# Substitutions in a minibinder against an alphaproteobacterial response regulator

The target is a response regulator from Alphaproteobacteria, of the type with a CheY-like receiver domain and a winged-helix DNA-binding domain.

Target sequence: MNNLVIYKSSSLYDILKEISSDFNFKIEFIDEENKLNVKLKTLKNYLILSNKKYLDINDLIVLYDLPMNIFKLVEKINTEFLKLQYSKQSKIRLNDYIVDLNSREISSKTNKVKLTEKEIDTIMYLLNANKPVAIDELQKKIWNYQNEIESHTVETHIYRLRKKFLDIFNDNKFIISEKNGYKIE

Starting binder sequence: MSFSFSFSGDYKKKIKRLLSLFKKLEKKAGLSGNKESQFVIKKFEKAVKNGTKKSVKKVLNNISIYIPLDS

Predicted starting complex, target first:
């Protein structure tokens, strides 16, 4: 069971609580470091979230972007839980590549490259889908419905990601374009 | 894995509570006199009052909020 711990920001908790019946994770509010440390010992899978940085809290996710779309926030939380699940595996094998989520690197026998957060999110989403993923689904999941994205933004992102793999790894089949969308086999 | 806002059950009560929270947070963020914030809140109020799921969903999908910093 995934647990989101909201640290110190009661306003953030109040907003999320109103829509929490739709979550696949539990939320809790904690306003003291001692209570936080005690609670974390009882949790198997957790993320700590706040709207301000607290230097004494390790691995704190801080939300700096205001104003904030609520649905984008929930999708970011879901993505972070997915990353947490995979990071427990140390490294992820993907075909002939190894993905290191902690360093945001992907490597082959001979080469490695650092990836952006969006590139990692895209690769992980496609890998977990186990089927072709349509452009509008990628727009919703990776761009979180924000900013009235131009119709070609997702296609340009995928093109650049595919070109990066062709240029660095000589692999033009890493992401496959099919009638129903994109996939990673 | 995808999140969608549920409109089942007492969705009208849920939407009214969300609107109240948005107004409270807008005020805490110091935006009560801001024209863009007032315009968004008025569109949200009209959609809630006029009462179709489609109209409320459209407003919710496009509304942004300000989360005030801790004191």
């Amino acid at each position: 069971m995934n647990n989101l711990v909201i640290y110190k920001s009661s306003s953030l908790y109040d907003i999320l609580k109103e829509i929490s019946s739709d979550f696949n994770f539990k939320i809790e509010f904690i306003d003291e470091e001692n209570k936080l440390n005690v609670k974390l010992k009882t949790l198997k899978n957790y993320l700590i979230l706040s709207n301000k940085k607290y230097l004494d809290i390790n691995d704190l996710i801080v939300l700096y972007d205001l104003p904030m779309n609520i649905f984008k926030l929930v999708e970011k939380i879901n993505t972070e839980f997915l990353k947490l699940q995979y990071s427990k595996q140390s490294k992820i094998r993907l075909n002939d590549y190894i993905v290191d989520l902690n360093s945001r690197e992907i490597s082959s026998k001979t080469n490695k490259v650092k990836l952006t957060e969006k590139e990692i999110d895209t690769i992980m989403y496609l890998l977990n889908a186990n089927k072709p993923v349509a452009i509008d689904e990628l727009q919703k999941k990776i761009w979180n419905y924000q900013n009235e994205i131009e119709s070609h933004t997702v296609e340009t992102h995928i093109y650049r990601l595919r070109k990066k793999f062709l240029d660095i790894f000589n692999d033009n089949k890493f992401i496959i374009s099919e009638k129903n969308g994109y996939k990673i086999e | 894995m995808s999140f969608s806002f549920s409109f089942s059950g007492d969705y009208k009560k849920k939407i009214k509570r969300l609107l109240s929270l948005f107004k409270k947070l807008e005020k805490k963020a110091g935006l009560s006199g801001n024209k863009e914030s007032q315009f968004v809140i008025k569109k949200f109020e009209k959609a809630v009052k006029n009462g179709t799921k489609k109209s409320v969903k459209k407003v919710l999908n496009n509304i942004s909020i300000y989360i005030p910093l801790d004191s």

All structures and changes in binding described here are computed predictions, not measurements.

## The binder's C-terminal loop

The predicted effect of p.Ile67Arg with p.Pro68His on binding is detrimental. In the starting design, which serves as the template, Ile67 lies against target Leu12, Leu66 and Met68, while Pro68 touches target Ser11 and hydrogen-bonds through its backbone to Asn51. The mutant cannot be placed reliably, and neither substitution can be blamed alone.

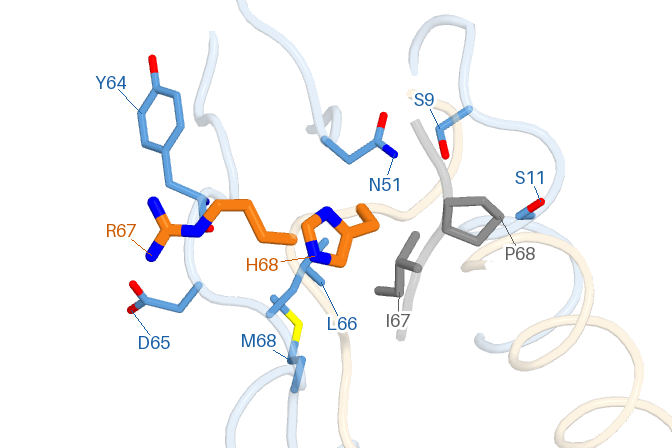
p.Ile67Arg and p.Pro68His overlaid on the template pose near target Ser11, Asn51, Leu66 and Met68, with old side chains gray, new ones orange and target residues blue. Dashes in these pictures mark polar contacts in a single prediction; the text goes by what most predictions agree on, which may be fewer bonds.

The p.Ser64Asp variant is predicted to be affinity-neutral. Loop residue Ser64 rests on target Pro67, whereas aspartate only grazes Met68 and Asn69, and binder Ile67 leaves target Met68. The added charge finds no partner, and the template is retained.

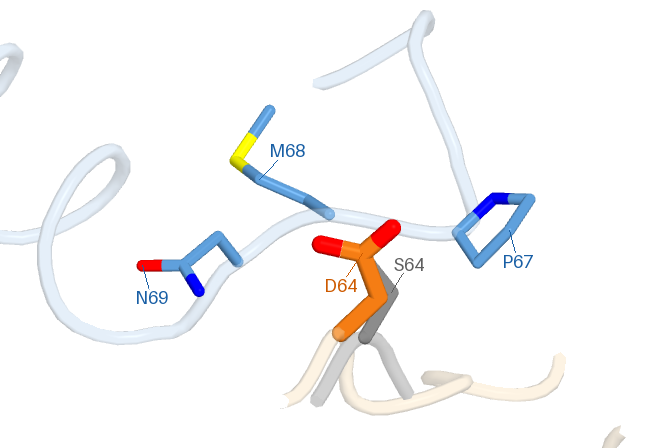
p.Ser64Asp beside target Pro67, Met68 and Asn69.

Following p.Leu69Ile, the modelled complex is about equally stable. The side chain moves from target Asn51 to Lys52, binder Asp70 gains a hydrogen bond to target Ser10, and binder Ile67 loses target Met68. These small exchanges appear to balance, and the substitution is not kept.

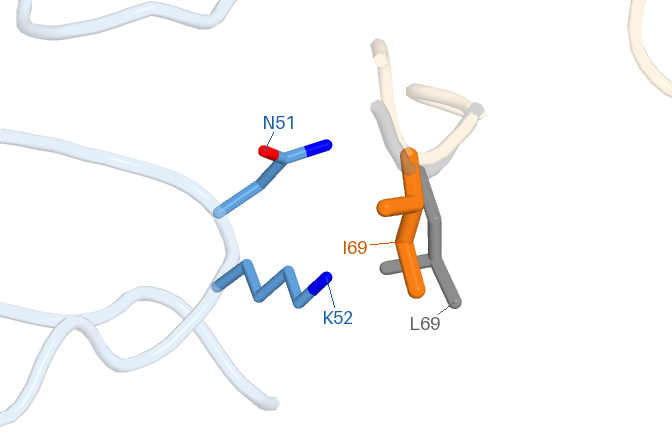
p.Leu69Ile beside target Asn51 and Lys52.

Once p.Ile65Val is made, the predicted interaction is preserved. Like isoleucine, valine sits on target Ile15 and Ile70 and forms a backbone hydrogen bond with Met68, so either branched side chain seems to suit this nonpolar patch. Only minor contacts change elsewhere, and Ile65 stays.

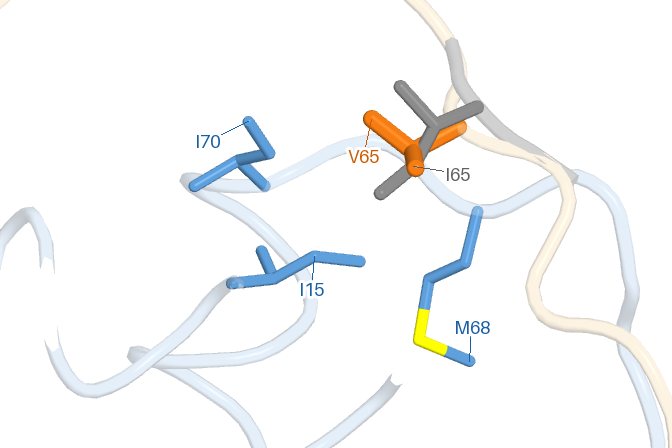
p.Ile65Val with target Ile15, Met68 and Ile70.

## The terminal loops and adjoining helices

For p.Met1Ser, p.Phe3Leu and p.Ser64Tyr together, the prediction is a loss in affinity. In the template, Met1 skims the surface near target Glu75 and Ser64 meets target Pro67. Phe3 covers target Ile19, Asp22, Phe23, Phe71 and Val74, a largely hydrophobic patch, and its backbone bonds to Glu75. The mutant's placement is uncertain, leaving the cause unresolved.

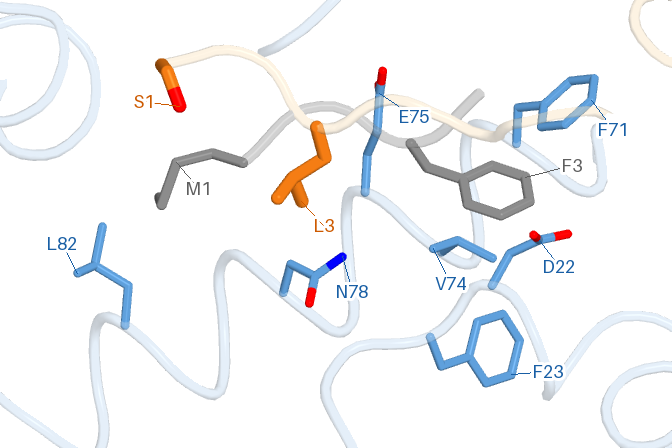
p.Phe3Leu and p.Met1Ser near target Phe23, Phe71, Val74, Glu75 and Asn78.

The computed effect of p.Phe3Met with p.Ile63Leu is unfavorable. A flexible chain replaces the ring on the target's Phe23–Phe71 patch, and branching changes at a binder loop residue that scarcely reaches target Asn69. Both positions remain hydrophobic, yet no dependable arrangement emerges, and the contacts do not explain why.

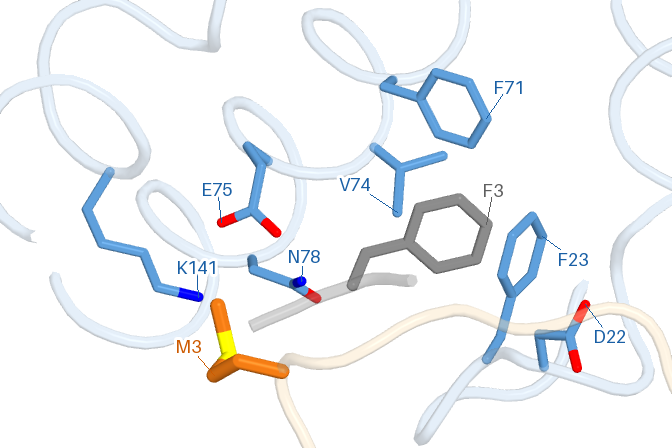
p.Phe3Met overlaid on the template pose near target Phe23, Phe71 and Val74.

The p.Leu60Phe, p.Tyr66Asp mutant is expected to leave affinity about unchanged and is not adopted. Position 60, in binder helix 3, trades target Phe71 for Ile19, while Asp66 keeps the tyrosine's contact with target Pro67. The binder shifts, and Phe5 takes up target Asp22, Phe23 and Val74 as Phe3 releases Ile19, Asp22 and Phe23. One ring may be compensating for the other.

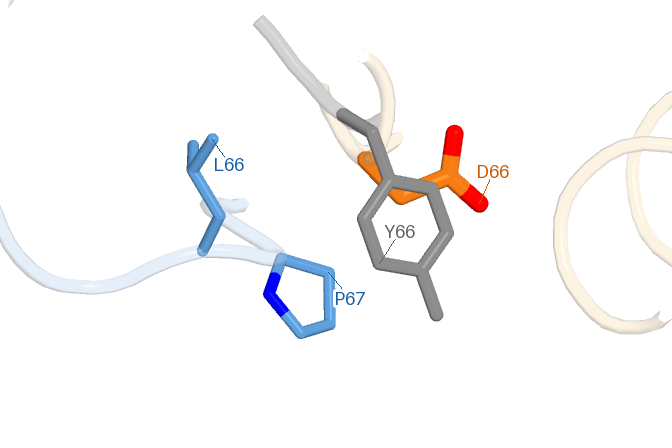
p.Tyr66Asp beside target Leu66 and Pro67.

Following p.Lys14Arg, p.Pro68Thr and p.Asp70Leu, the complex is predicted to be less stable. The template's Lys14, in helix 1, hydrogen-bonds to target Ser21, while Pro68 and Asp70 meet target Ser11 and Ser9, respectively. A looser loop or a leucine facing a polar surface could be costly, but the mutant yields no trustworthy structure to check.

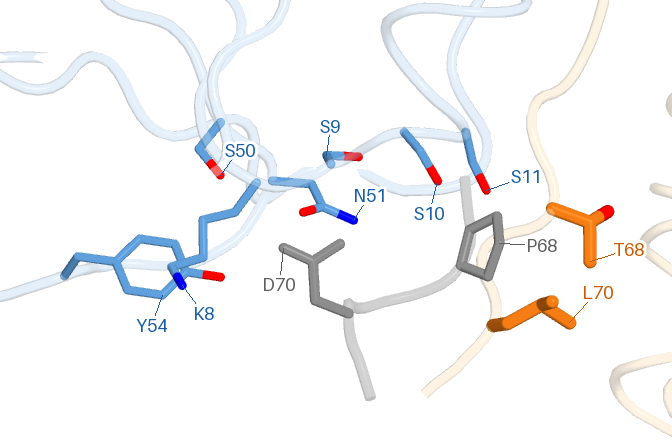
p.Asp70Leu and p.Pro68Thr overlaid on the template pose near target Ser9, Ser11 and Asn51.

Once p.Phe3His and p.Tyr66Ile are made, the modelled interaction is undermined. A more polar ring replaces the one on the target's Phe23–Phe71 patch, and the aromatic contact with target Pro67 is removed. The binding mode is unresolved, although the earlier aspartate mutant suggests that position 66 need not be aromatic.

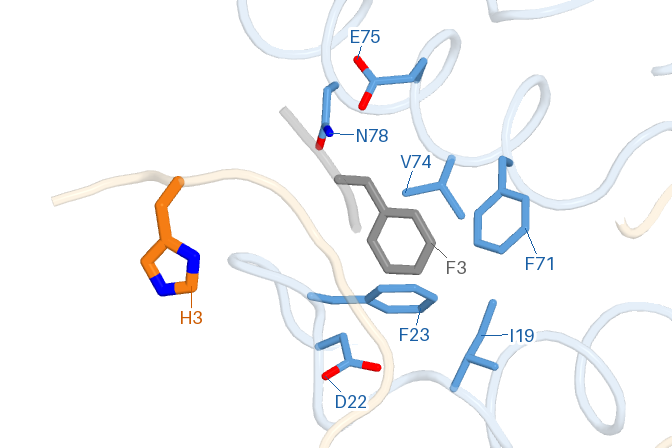
p.Phe3His overlaid on the template pose near target Ile19, Phe23, Phe71 and Val74.

## Helix 1 and the surrounding contacts

The prediction for p.Phe3Glu with p.Leu21Gly is reduced affinity. Position 3 becomes charged, and helix 1 loses the side chain that lies on target Asp14 and Ile15. Glycine also tends to destabilize helices, which may contribute, but the mutant has no well-defined position on the target.

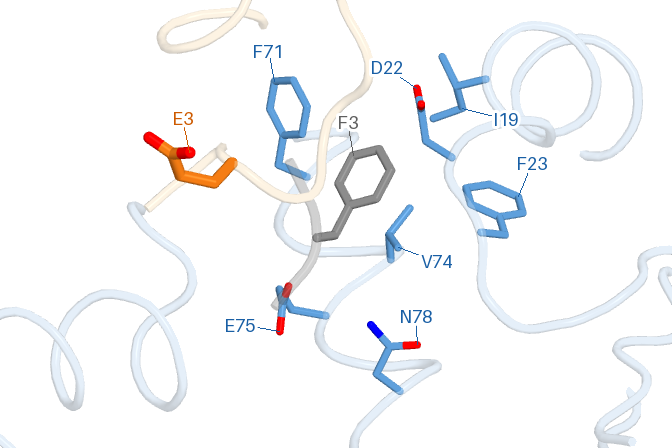
p.Phe3Glu overlaid on the template pose near target Asp22, Phe23, Phe71 and Glu75.

The effect of p.Lys14Asn, p.Arg17Lys and p.Leu60Met on binding is computed to be detrimental. These alter the hydrogen bond to target Ser21, the salt bridge to Glu18 and the packing against Phe71, respectively. Helix 1 loses positive charge opposite an acidic surface, a plausible cost, though the mutant's contacts cannot be assigned.

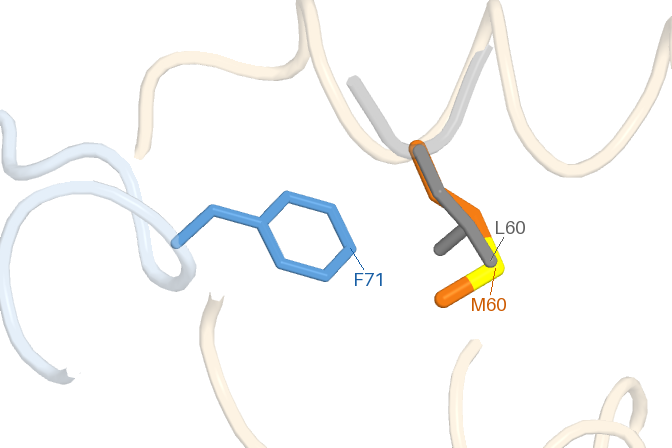
p.Leu60Met overlaid on the template pose beside target Phe71.

The variant combining p.Phe3Thr, p.Leu18Asn and p.Pro68Tyr is predicted to be affinity-reducing. Binder Leu18 normally lies on target Glu18 and Ile19, so polar groups replace hydrophobic ones on both sides of Ile19, while the C-terminal loop loses its proline. No convincing complex results, and the contributions cannot be separated.

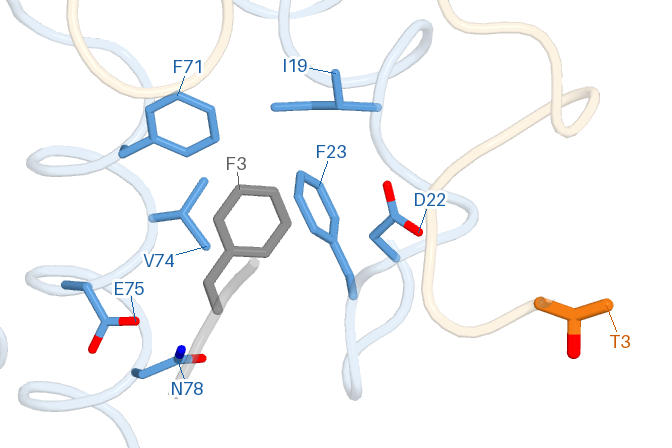
p.Phe3Thr overlaid on the template pose near target Ile19, Phe23 and Phe71.

Following p.Lys14Tyr and p.Arg17Tyr, the modelled complex is less stable. Tyrosine cannot reproduce the salt bridge from binder Arg17 to target Glu18, and it may not replace the Lys14 bond to target Ser21. The docking is uncertain, but the result is consistent with a preference for positive charge here.

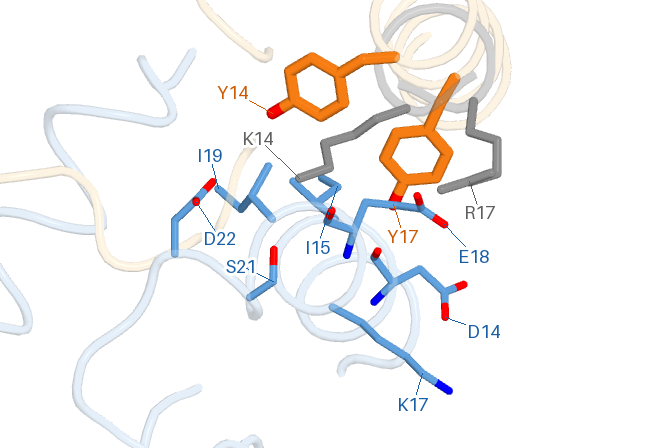
p.Arg17Tyr and p.Lys14Tyr overlaid on the template pose near target Glu18, Ser21 and Asp22.

Once p.Phe3Asp, p.Leu18Met and p.Leu69Trp are made, the predicted interaction stays about level with the template's. Asp3 makes no persistent contact, but Met18 extends to target Ile70 and Phe71, and Trp69 spreads from target Asn51 onto Lys8, Ser9, Ser50 and Tyr54. Binder Phe5 picks up target Asp22 and Phe23, and Lys14 pairs with target Asp22, while Ser6, Tyr66 and Pro68 each lose contacts. The template is unchanged, but Phe3 appears dispensable when other residues compensate.

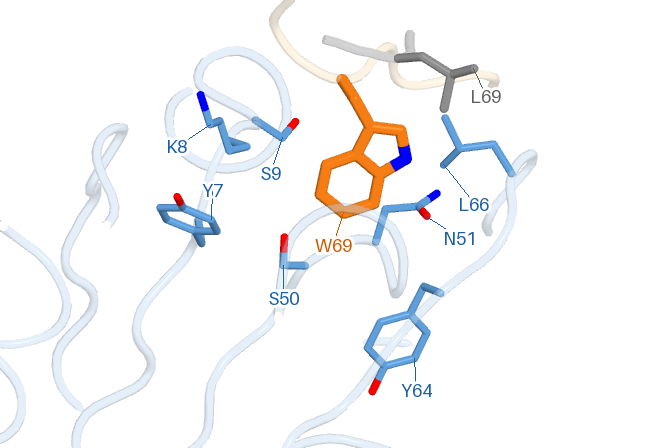
p.Leu69Trp near target Lys8, Ser9, Ser50 and Asn51.

## The N-terminal segment and contacts along the chain

For p.Phe3Leu alone, the prediction is a gain in affinity, and this mutant becomes the template. Leu3 leaves the Phe23–Phe71 patch for target Asn78 and Leu82. The binder repositions, and Phe5 adds target Asp22, Phe23 and Val74, although Ser6, Ile67 and Pro68 give up contacts. The benefit may come from letting Phe5 occupy the patch. The earlier loss with this substitution therefore seems to involve the changes that accompanied it.

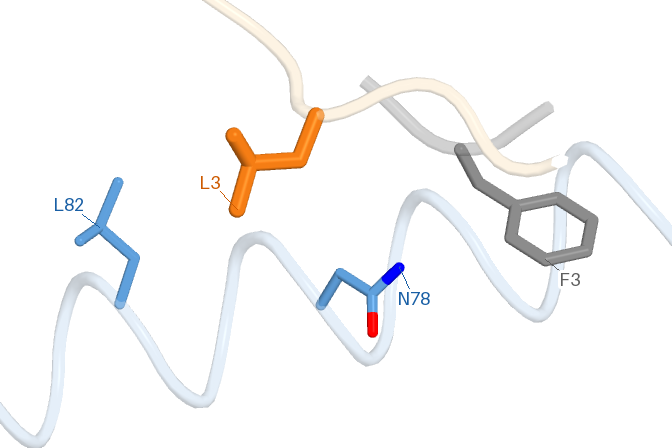
p.Phe3Leu beside target Asn78 and Leu82, with the old binder overlaid on the new pose.

The predicted effect of p.Phe5Trp, p.Ser64Tyr and p.Ile67Arg is strongly favorable, and all three enter the template. Trp5 retains target Asp22, Phe23, Phe71 and Val74 and adds Ile19, though the backbone bond to Glu75 disappears. Binder Tyr64 lies firmly along target Pro67, Met68 and Asn69, which serine only brushes. Arg67 hydrogen-bonds to the backbone of the target's Tyr64, whereas isoleucine hardly reaches target Leu66.

The binder shifts again. Its Ser6 and Phe7 now hydrogen-bond to target Asp22 in place of Ser8 and Lys14, and Leu3 releases target Asn78. Broader aromatic packing and new hydrogen bonds plausibly explain the gain, but no single substitution can be credited. Both p.Ser64Tyr and p.Ile67Arg occur in earlier unfavorable mutants, so their value may depend on context.

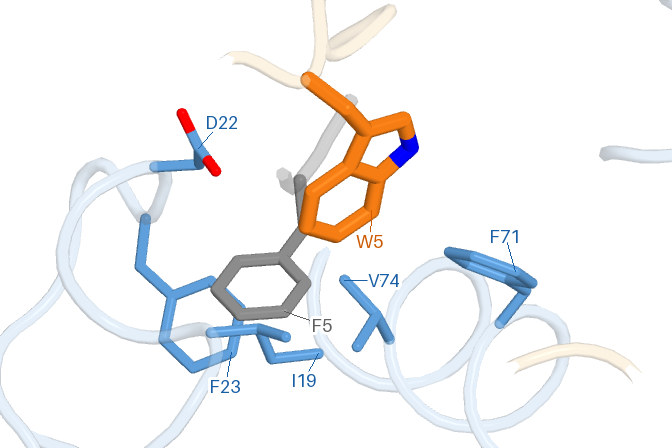
p.Phe5Trp against target Ile19, Asp22, Phe23, Phe71 and Val74, with the old binder overlaid on the new pose.

The p.Ser2Pro, p.Leu21Ala variant is predicted to be affinity-enhancing and becomes the template. Position 2 is peripheral throughout, moving from near target Tyr125 and Glu137 to near Asp22. Ala21 keeps target Ile15 but not Asp14. Binder Met1 settles on target Val74 and Glu75, and Lys14 on Glu18, while Trp5 loses target Val74 and Leu25 loses target Ser11 and Ile15. Proline may restrain the terminus, and alanine favors a helix as glycine does not, but the contacts alone do not account for the gain.

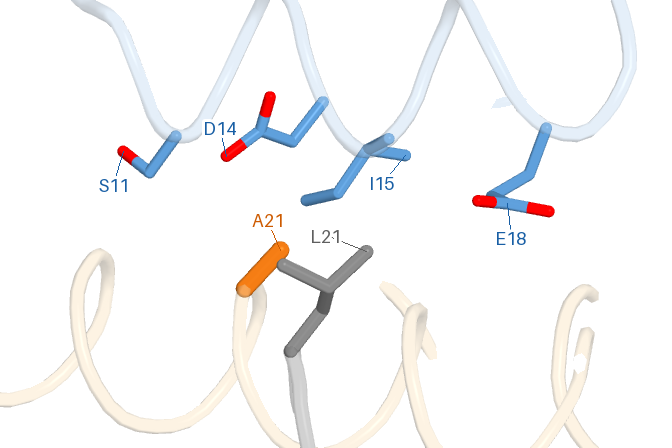
p.Leu21Ala near target Ser11, Asp14, Ile15 and Glu18.

Following p.Ser6Thr, the modelled complex is about as stable as before. Threonine preserves both the backbone and side-chain hydrogen bonds to target Asp22, and binder Met1 slips off target Val74. The extra methyl group offers no evident advantage, so Ser6 stays.

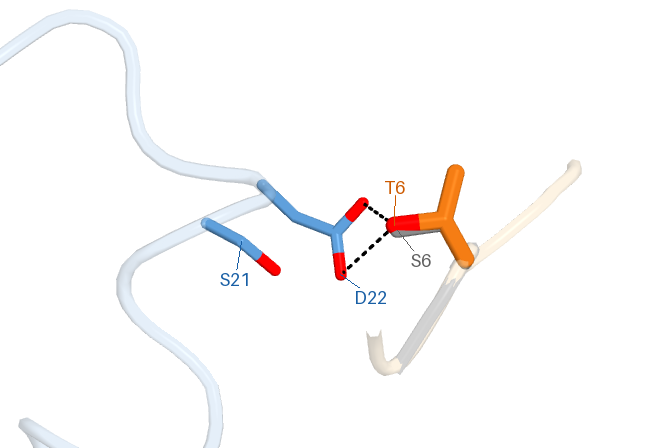
p.Ser6Thr beside target Ser21 and Asp22, with the old binder overlaid on the new pose.

## The whole interface

The best design carries p.Ser2Pro, p.Phe3Leu, p.Phe5Trp, p.Leu21Ala, p.Ser64Tyr and p.Ile67Arg. It is predicted to bind far better than the starting design, and its interface is modelled with confidence.

Final binder sequence: MPLSWSFSGDYKKKIKRLLSAFKKLEKKAGLSGNKESQFVIKKFEKAVKNGTKKSVKKVLNNIYIYRPLDS

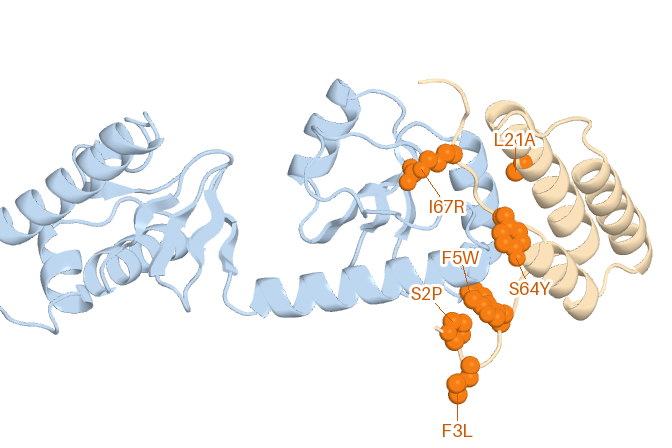
The final complex, with the target pale blue, the binder pale orange and side chains that differ from the start as orange spheres.

## What the target wants from a binder

The predictions favor a large aromatic side chain on the patch formed by target Ile19, Phe23 and Phe71. Binder Trp5 supplies it, supported by Phe7 and Leu60, and leucine at position 3 appears to help by yielding that space. Beside the patch, target Asp22 takes hydrogen bonds from the binder backbone and from a hydroxyl at position 6, either serine or threonine.

Along helix 1, the models favor positive residues at positions 14 and 17, opposite target Glu18, and nonpolar ones at 18 and 21, over target Ile15. Alanine suffices at 21.

In the C-terminal loop, branched hydrophobic residues at 63 and 65 cover target Leu12, Ile15 and Ile70 while their backbones bond to Met68, Asn69 and Ile70. The favored combination also places tyrosine at 64, along target Pro67 to Asn69, and arginine at 67, which in the final model bonds to the backbone of target Asn51 and Leu63 despite the like charge of nearby Lys53.

The predictions argue against removing positive charge from helix 1, introducing glycine at 21 or asparagine at 18, and replacing Pro68. Each of these occurs only in mutants with several substitutions, so these cautions remain inferences.